# Interface variants of a nanobody against a GST N-terminal domain-containing protein

The target is a GST N-terminal domain-containing protein from Oceanospirillaceae.

Target sequence: MKYALYYYDSCPFCQRVLRVLPNVNVPVEKRNVAQHAHFRNEQYAATHRTTVPCLLIEDGDQQQWMFESADIIRYLQTL

Starting nanobody, numbered sequentially along the chain: ELQLVESGGGLVQAGGSLTVSCAASGRTIRLFALAWSRQAPGKERELVAGILGGRLAKYADTVKGRFTISRDNAKNTLYLQMNSLKPEDTAMYYCAATRTGGLLREGDYTYWGQGTQVTVSG

Folding the sequences together gives this model.
Amino acid sequence: MKYALYYYDSCPFCQRVLRVLPNVNVPVEKRNVAQHAHFRNEQYAATHRTTVPCLLIEDGDQQQWMFESADIIRYLQTL
Amino acid sequence: ELQLVESGGGLVQAGGSLTVSCAASGRTIRLFALAWSRQAPGKERELVAGILGGRLAKYADTVKGRFTISRDNAKNTLYLQMNSLKPEDTAMYYCAATRTGGLLREGDYTYWGQGTQVTVSG
Repeated sequence: MKYALYYYDSCPFCQRVLRVLPNVNVPVEKRNVAQHAHFRNEQYAATHRTTVPCLLIEDGDQQQWMFESADIIRYLQTL
Repeated sequence: ELQLVESGGGLVQAGGSLTVSCAASGRTIRLFALAWSRQAPGKERELVAGILGGRLAKYADTVKGRFTISRDNAKNTLYLQMNSLKPEDTAMYYCAATRTGGLLREGDYTYWGQGTQVTVSG
């Protein structure tokens, strides 16, 4: 399993997720969509959505693009 | 291509219990968000339960405490255990899946089964 968080720094809902990351038991890659346009582009290509936070969950060729900061936090805390 | 087939519906008396199943084929369900939706006669369809992974589950208020969603990735199957059934739970129950979105957001679900009928008498 690989995890990546799509976010930007000024987003309040993103900051809620970022605050829990130090206590999450798995590595979560941080992908800043405001600083790196290719992250925004790949999220849009996969989901047709640009809203953040968004958590990408990967295992091999399988992906889940999870939205809603509260759900993302709850999911990460189950790991 | 992911395909979903529900089974296990039937007639049950009020206060009874029933488990419905959703068999998936074509693809593993492991990273899908999965849900049960229902549609009663003359009503709009509503999501009642959603699950992602083994432990993140959400429920509509109308079924919370009575229904349990679960999944078995090895059998590629989703379950809904329904307890303390009421006549208002009578509906066609649909299995749904998505790779994108929130757990109880019906518009995010792109794969749907054909449904299984649950009828609660009394």

Every structure and effect reported here rests on computational prediction rather than measurement.

## The CDR3 loop

The predicted affinity conferred by R99L exceeds that of the starting design. Binder residue 99 keeps its main-chain hydrogen bond with the backbone of target Trp65, while binder Gly101 gains one with that of Phe67. Leucine may therefore act indirectly, settling the loop along the target strand. This variant becomes the current lead.

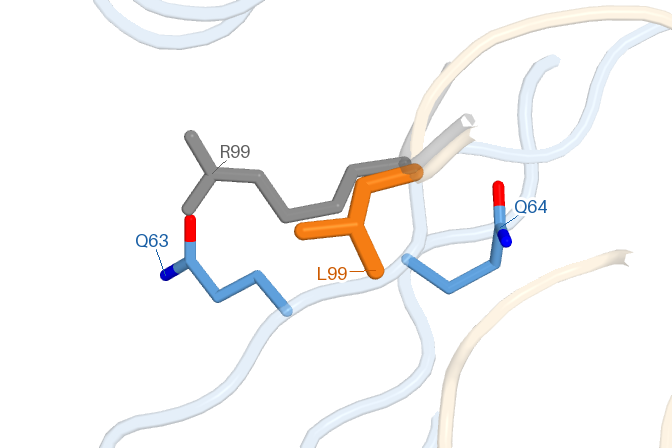
R99L near target Gln63 and Gln64, with the old side chain gray, the new one orange and target residues blue. These views use one predicted model apiece and draw its polar contacts as dashes; the text goes by what most predictions agree on, which may be fewer bonds.

As for D108Y, the binder is predicted to bind worse than the current lead. Binder Asp108 forms a salt bridge with target Arg49, whereas tyrosine lies against Arg49, Phe67 and Glu68 and hydrogen-bonds to Glu68. The bond from binder Gly101 to target Phe67 also disappears. The added packing apparently cannot repay these losses, and aspartate stays.

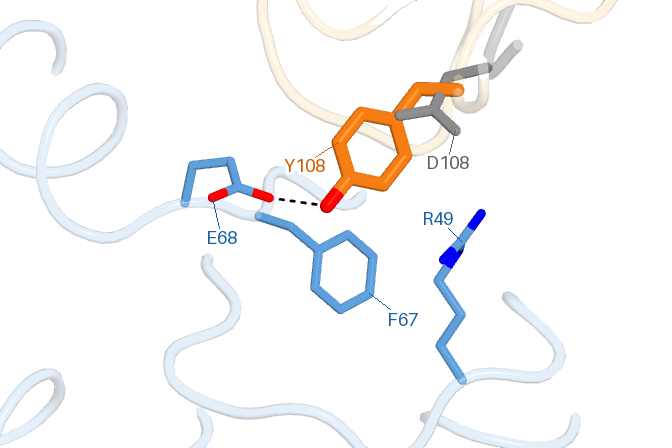
D108Y with target Arg49, Phe67 and Glu68.

Taken alone, the G102S variant is expected to bind about as tightly as the current lead. Glycine and serine both merely graze target Phe67 and Glu68, suggesting room for a small side chain. The swap is not adopted here.

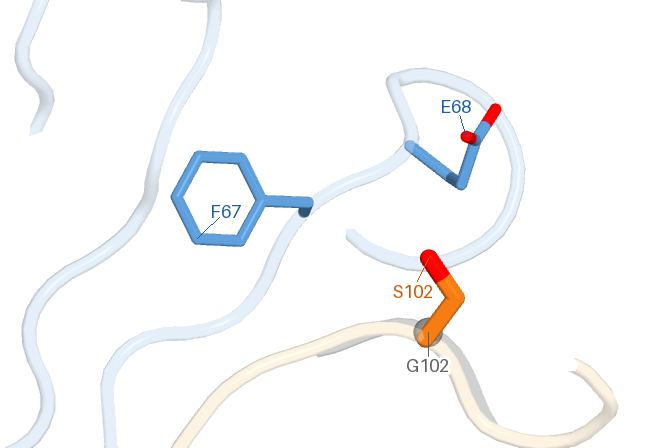
G102S beside target Phe67 and Glu68.

## Position 31 in CDR1

The computed affinity conferred by L31D falls far below that of the current lead. Binder Leu31 nestles among target Met1, Ile57, Glu58, Asp59 and Gln62 to Gln64, with a backbone hydrogen bond to Gln64. With aspartate, no reliable complex emerges. The swap probably sacrifices nonpolar packing while bringing a negative charge near two acidic residues.

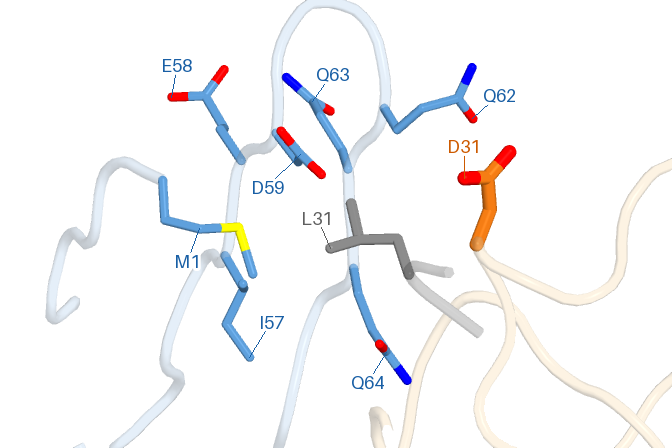
L31D among target Met1, Ile57, Glu58 and Asp59.

With L31H and R55Y together, the binder ends up with far worse predicted binding. The swaps replace the well-packed Leu31 and the CDR2 arginine that rests on target Thr78. The variant cannot be placed with confidence, so its contacts are unknown and neither swap can be blamed individually.

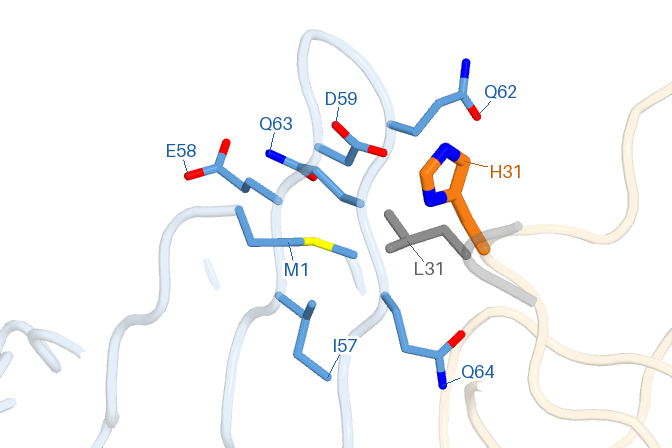
L31H among target Met1, Ile57, Asp59 and Gln64.

## Contacts across the three loops

On its own, T100F is expected to leave the binder far less tightly bound than the current lead. Binder Thr100 in CDR3 fits against target Thr47 and Phe67. Phenylalanine keeps the backbone hydrogen bond to target Gln64 but leans on Arg49 instead, which suggests that the ring is too large for the space threonine occupies.

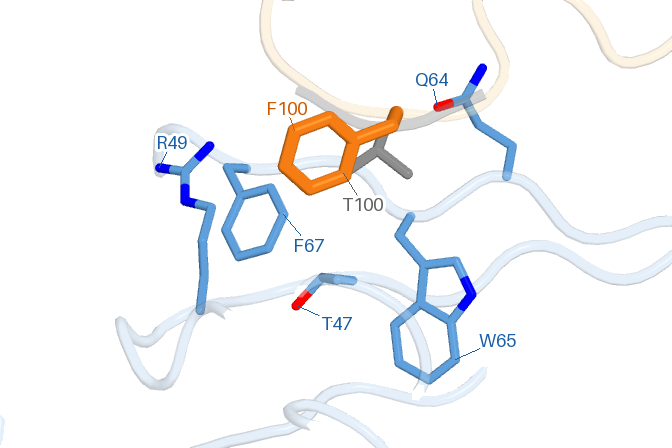
T100F with target Thr47, Arg49, Gln64, Trp65 and Phe67.

The modelled affinity conferred by L56Q with G102L trails far behind that of the current lead. Binder Leu56 in CDR2 lies against target Arg74 and Tyr75, while binder Gly102 skims Phe67 and Glu68. No dependable arrangement is found for the variant. Glutamine may weaken a nonpolar contact, or leucine may crowd CDR3, but the effects cannot be separated.

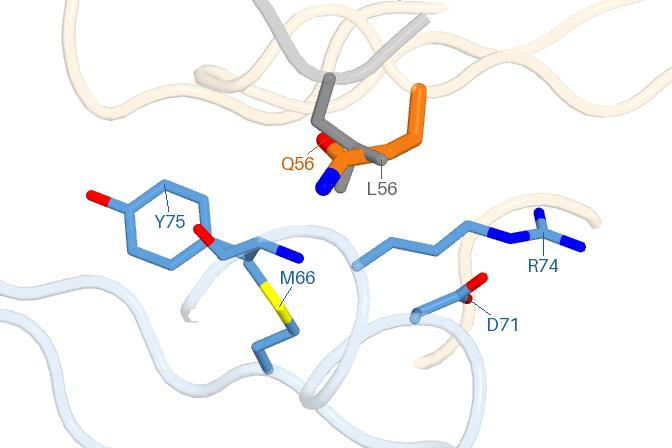
L56Q near target Met66, Asp71, Arg74 and Tyr75.

As for L31N, predicted binding ends up far worse. The extensive contacts of binder Leu31 give way to an uncertain placement on the target. Because asparagine is neutral, charge repulsion alone is unlikely to explain the aspartate result; loss of leucine's hydrophobic surface fits both.

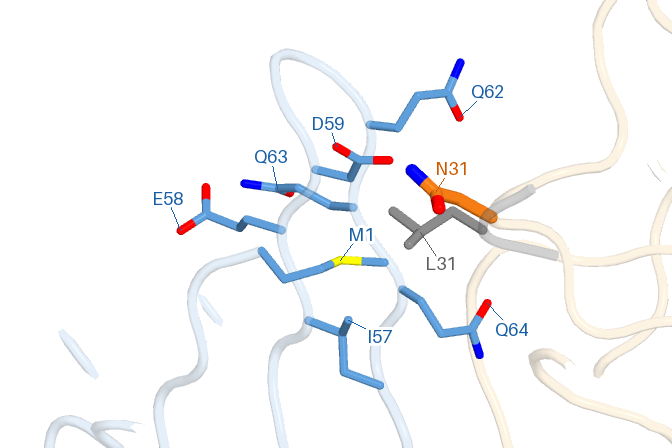
L31N among target Met1, Ile57, Gln62 and Gln63.

Taken alone, the R55Q variant may well bind as tightly as the current lead, according to the prediction. Glutamine rests on target Thr78 as arginine does, so this contact seems not to need a positive charge. The current lead retains Arg55.

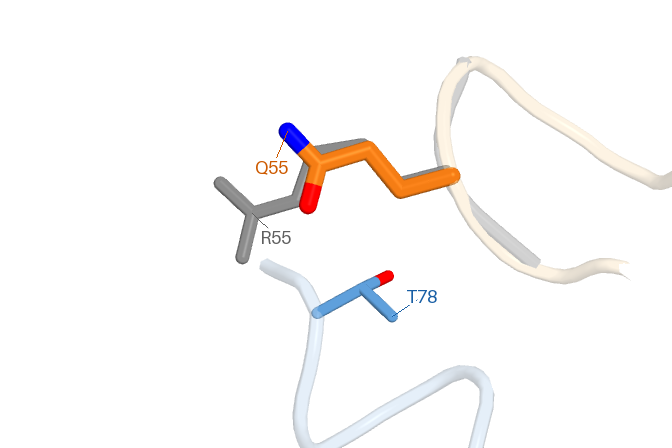
R55Q beside target Thr78.

## CDR3 beside target Phe67 and Glu68

The predicted affinity conferred by L103R is far lower than that of the current lead. Binder Leu103 only brushes target Asp71, whereas arginine forms a salt bridge with Glu68 but approaches the positively charged Arg49. Elsewhere, binder Leu31 loses its contact with target Gln63 and its backbone bond to Gln64, and binder Leu52 leaves target Met66. Repulsion and a shifted fit plausibly outweigh the salt bridge and the other contacts gained.

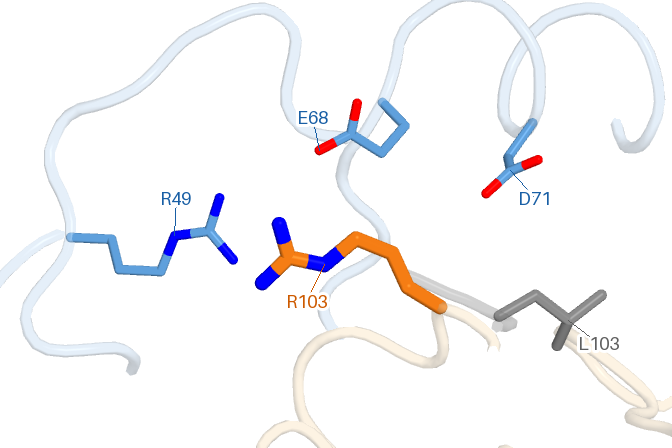
L103R with target Arg49, Glu68 and Asp71.

With G101N, the binder is computed to bind far worse. Binder Gly101 pairs its backbone with those of target Trp65 and Phe67, and the asparagine variant yields no trustworthy complex. Such a close approach may require glycine's flexibility or its lack of a side chain.

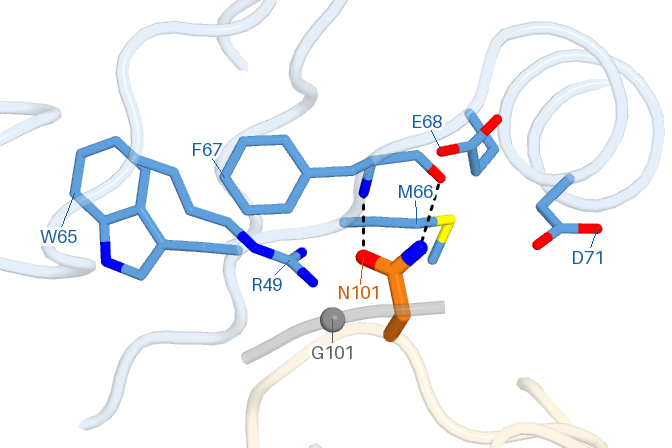
G101N near target Trp65, Met66 and Phe67.

## Around target Gln64 and Trp65

The variant combining A33N and T98L is expected to bind far less tightly than the current lead. Binder Ala33 lightly touches target Gln64, to which binder Thr98 makes a backbone hydrogen bond. Enlarging both residues could crowd this glutamine, although there is no reliable structure of the variant to show it.

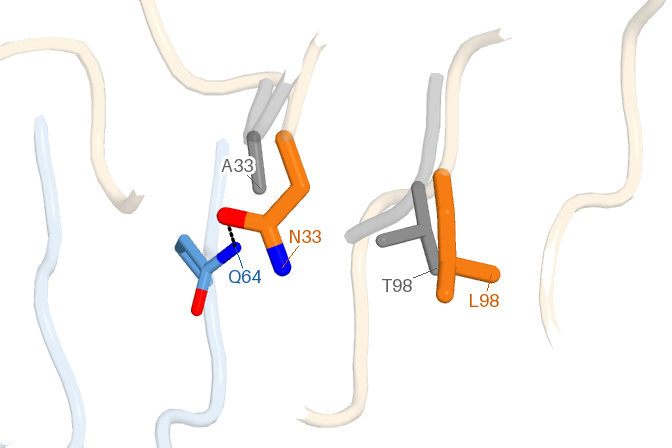
A33N and T98L around target Gln64.

The computed affinity conferred by T28M with F32T lags far behind that of the current lead. In CDR1, residue 28 loses its faint contact with target Gln62, and residue 32 remains at the fringe of target Gln64. These contacts do not explain so large a decline; altered support for the loop is one possibility.

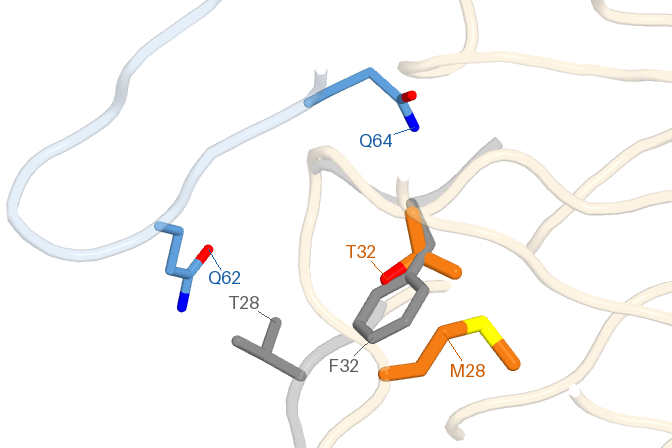
F32T and T28M near target Gln62 and Gln64.

As for T98S with G101L, the binder ends up far worse in predicted binding. The original residues make backbone hydrogen bonds along target Gln64, Trp65 and Phe67, and the variant has no well-defined placement. The earlier G101N result makes the loss of glycine a likely cause, although T98S may contribute.

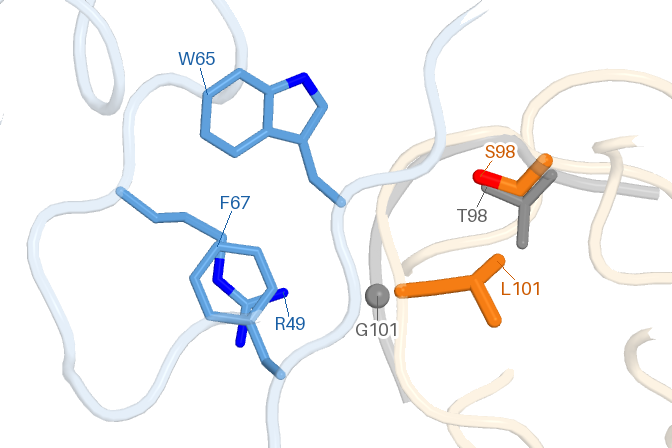
G101L and T98S with target Arg49, Trp65 and Phe67.

Taken alone, the T100V variant is predicted to bind more tightly than the current lead. Valine keeps the contact with target Thr47 and meets Trp65 in place of Phe67. The gain comes even though this model lacks both the residue's backbone bond to target Gln64 and the salt bridge from binder Arg105 to target Glu68. Valine resembles threonine with a methyl replacing the hydroxyl, so, given T100F, the site appears to favor a compact nonpolar group. T100V joins R99L in the current lead.

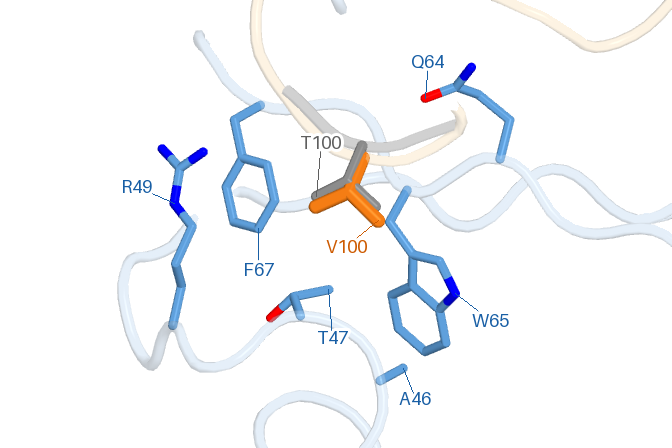
T100V with target Ala46, Thr47, Trp65 and Phe67.

The modelled affinity conferred by L31G with K58R falls far short of that of the current lead. Glycine gives up leucine's packing and backbone bond, only skirting target Gln62 and Gln64. Binder Arg58 preserves lysine's salt bridge with target Asp71 but presses against the like-charged Arg74. Either swap could hurt, though the loss agrees with every other replacement of binder Leu31.

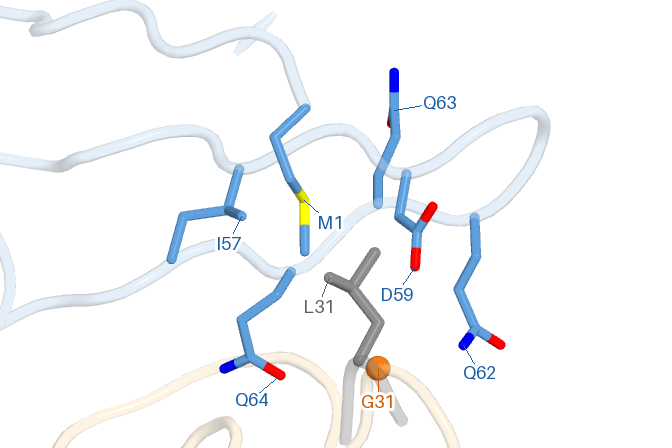
L31G among target Met1, Asp59, Gln62 and Gln64.

With A33L and G102S together, the binder ends up with better predicted binding. Glancing contacts become closer packing, with binder Leu33 against target Gln64 and binder Ser102 against target Glu68, while binder Leu52 releases Gln64. G102S alone was neutral in an earlier background, which hints at a role for leucine, but A33L is never tested separately. Both swaps are kept.

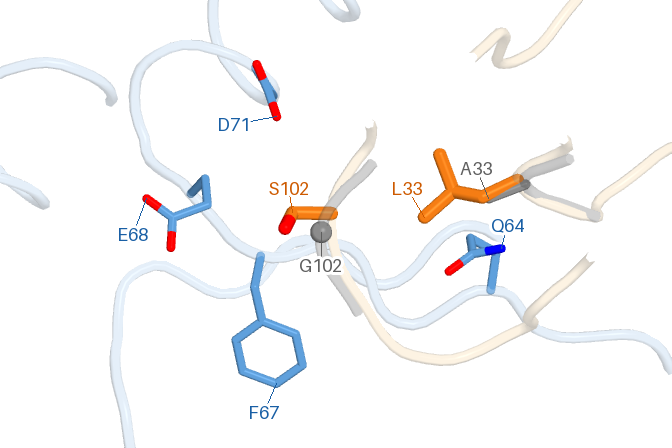
G102S and A33L with target Gln64, Phe67 and Glu68.

## The assembled interface

The best design carries A33L, R99L, T100V and G102S, and its predicted binding is far better than that of the starting nanobody.

Final sequence: ELQLVESGGGLVQAGGSLTVSCAASGRTIRLFLLAWSRQAPGKERELVAGILGGRLAKYADTVKGRFTISRDNAKNTLYLQMNSLKPEDTAMYYCAATLVGSLLREGDYTYWGQGTQVTVSG

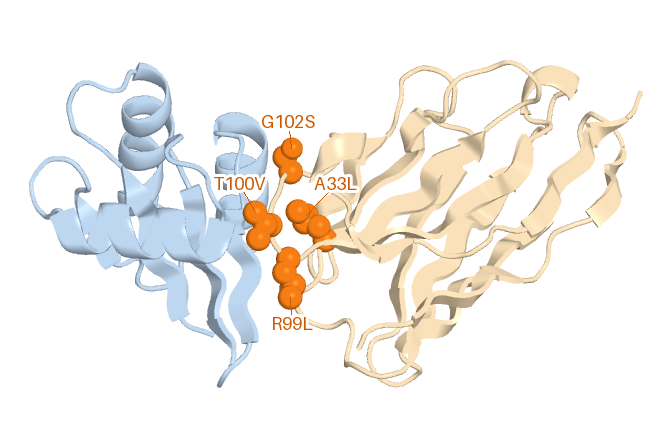
The final complex, with the target pale blue, the binder pale orange and side chains that differ from the start as orange spheres.

The predictions favor a binder that pairs its CDR3 backbone with target Trp65 and Phe67, using leucine at position 99, a compact nonpolar valine at 100 and glycine at 101. In CDR1, they favor Leu31 against target Met1 and the neighboring strands. Binder Leu33 and Ser102, as a pair, add packing against target Gln64 and Glu68.

Around this core, the best design retains salt bridges from binder Arg30, Lys58, Arg105 and Asp108 to target Asp59, Asp71, Glu68 and Arg49, respectively, although only Asp108 is probed alone. Binder Leu52 and Leu56 supply nonpolar contact with target Tyr75, and position 55 accepts either arginine or glutamine.

The predictions disfavor polar replacements for binder Leu31, an aromatic ring at 100 or 108, larger residues in place of Gly101, and arginine at 103 near target Arg49. Even lightly contacting positions deserve care, since changing binder Thr28 and Phe32 together carries a large predicted cost.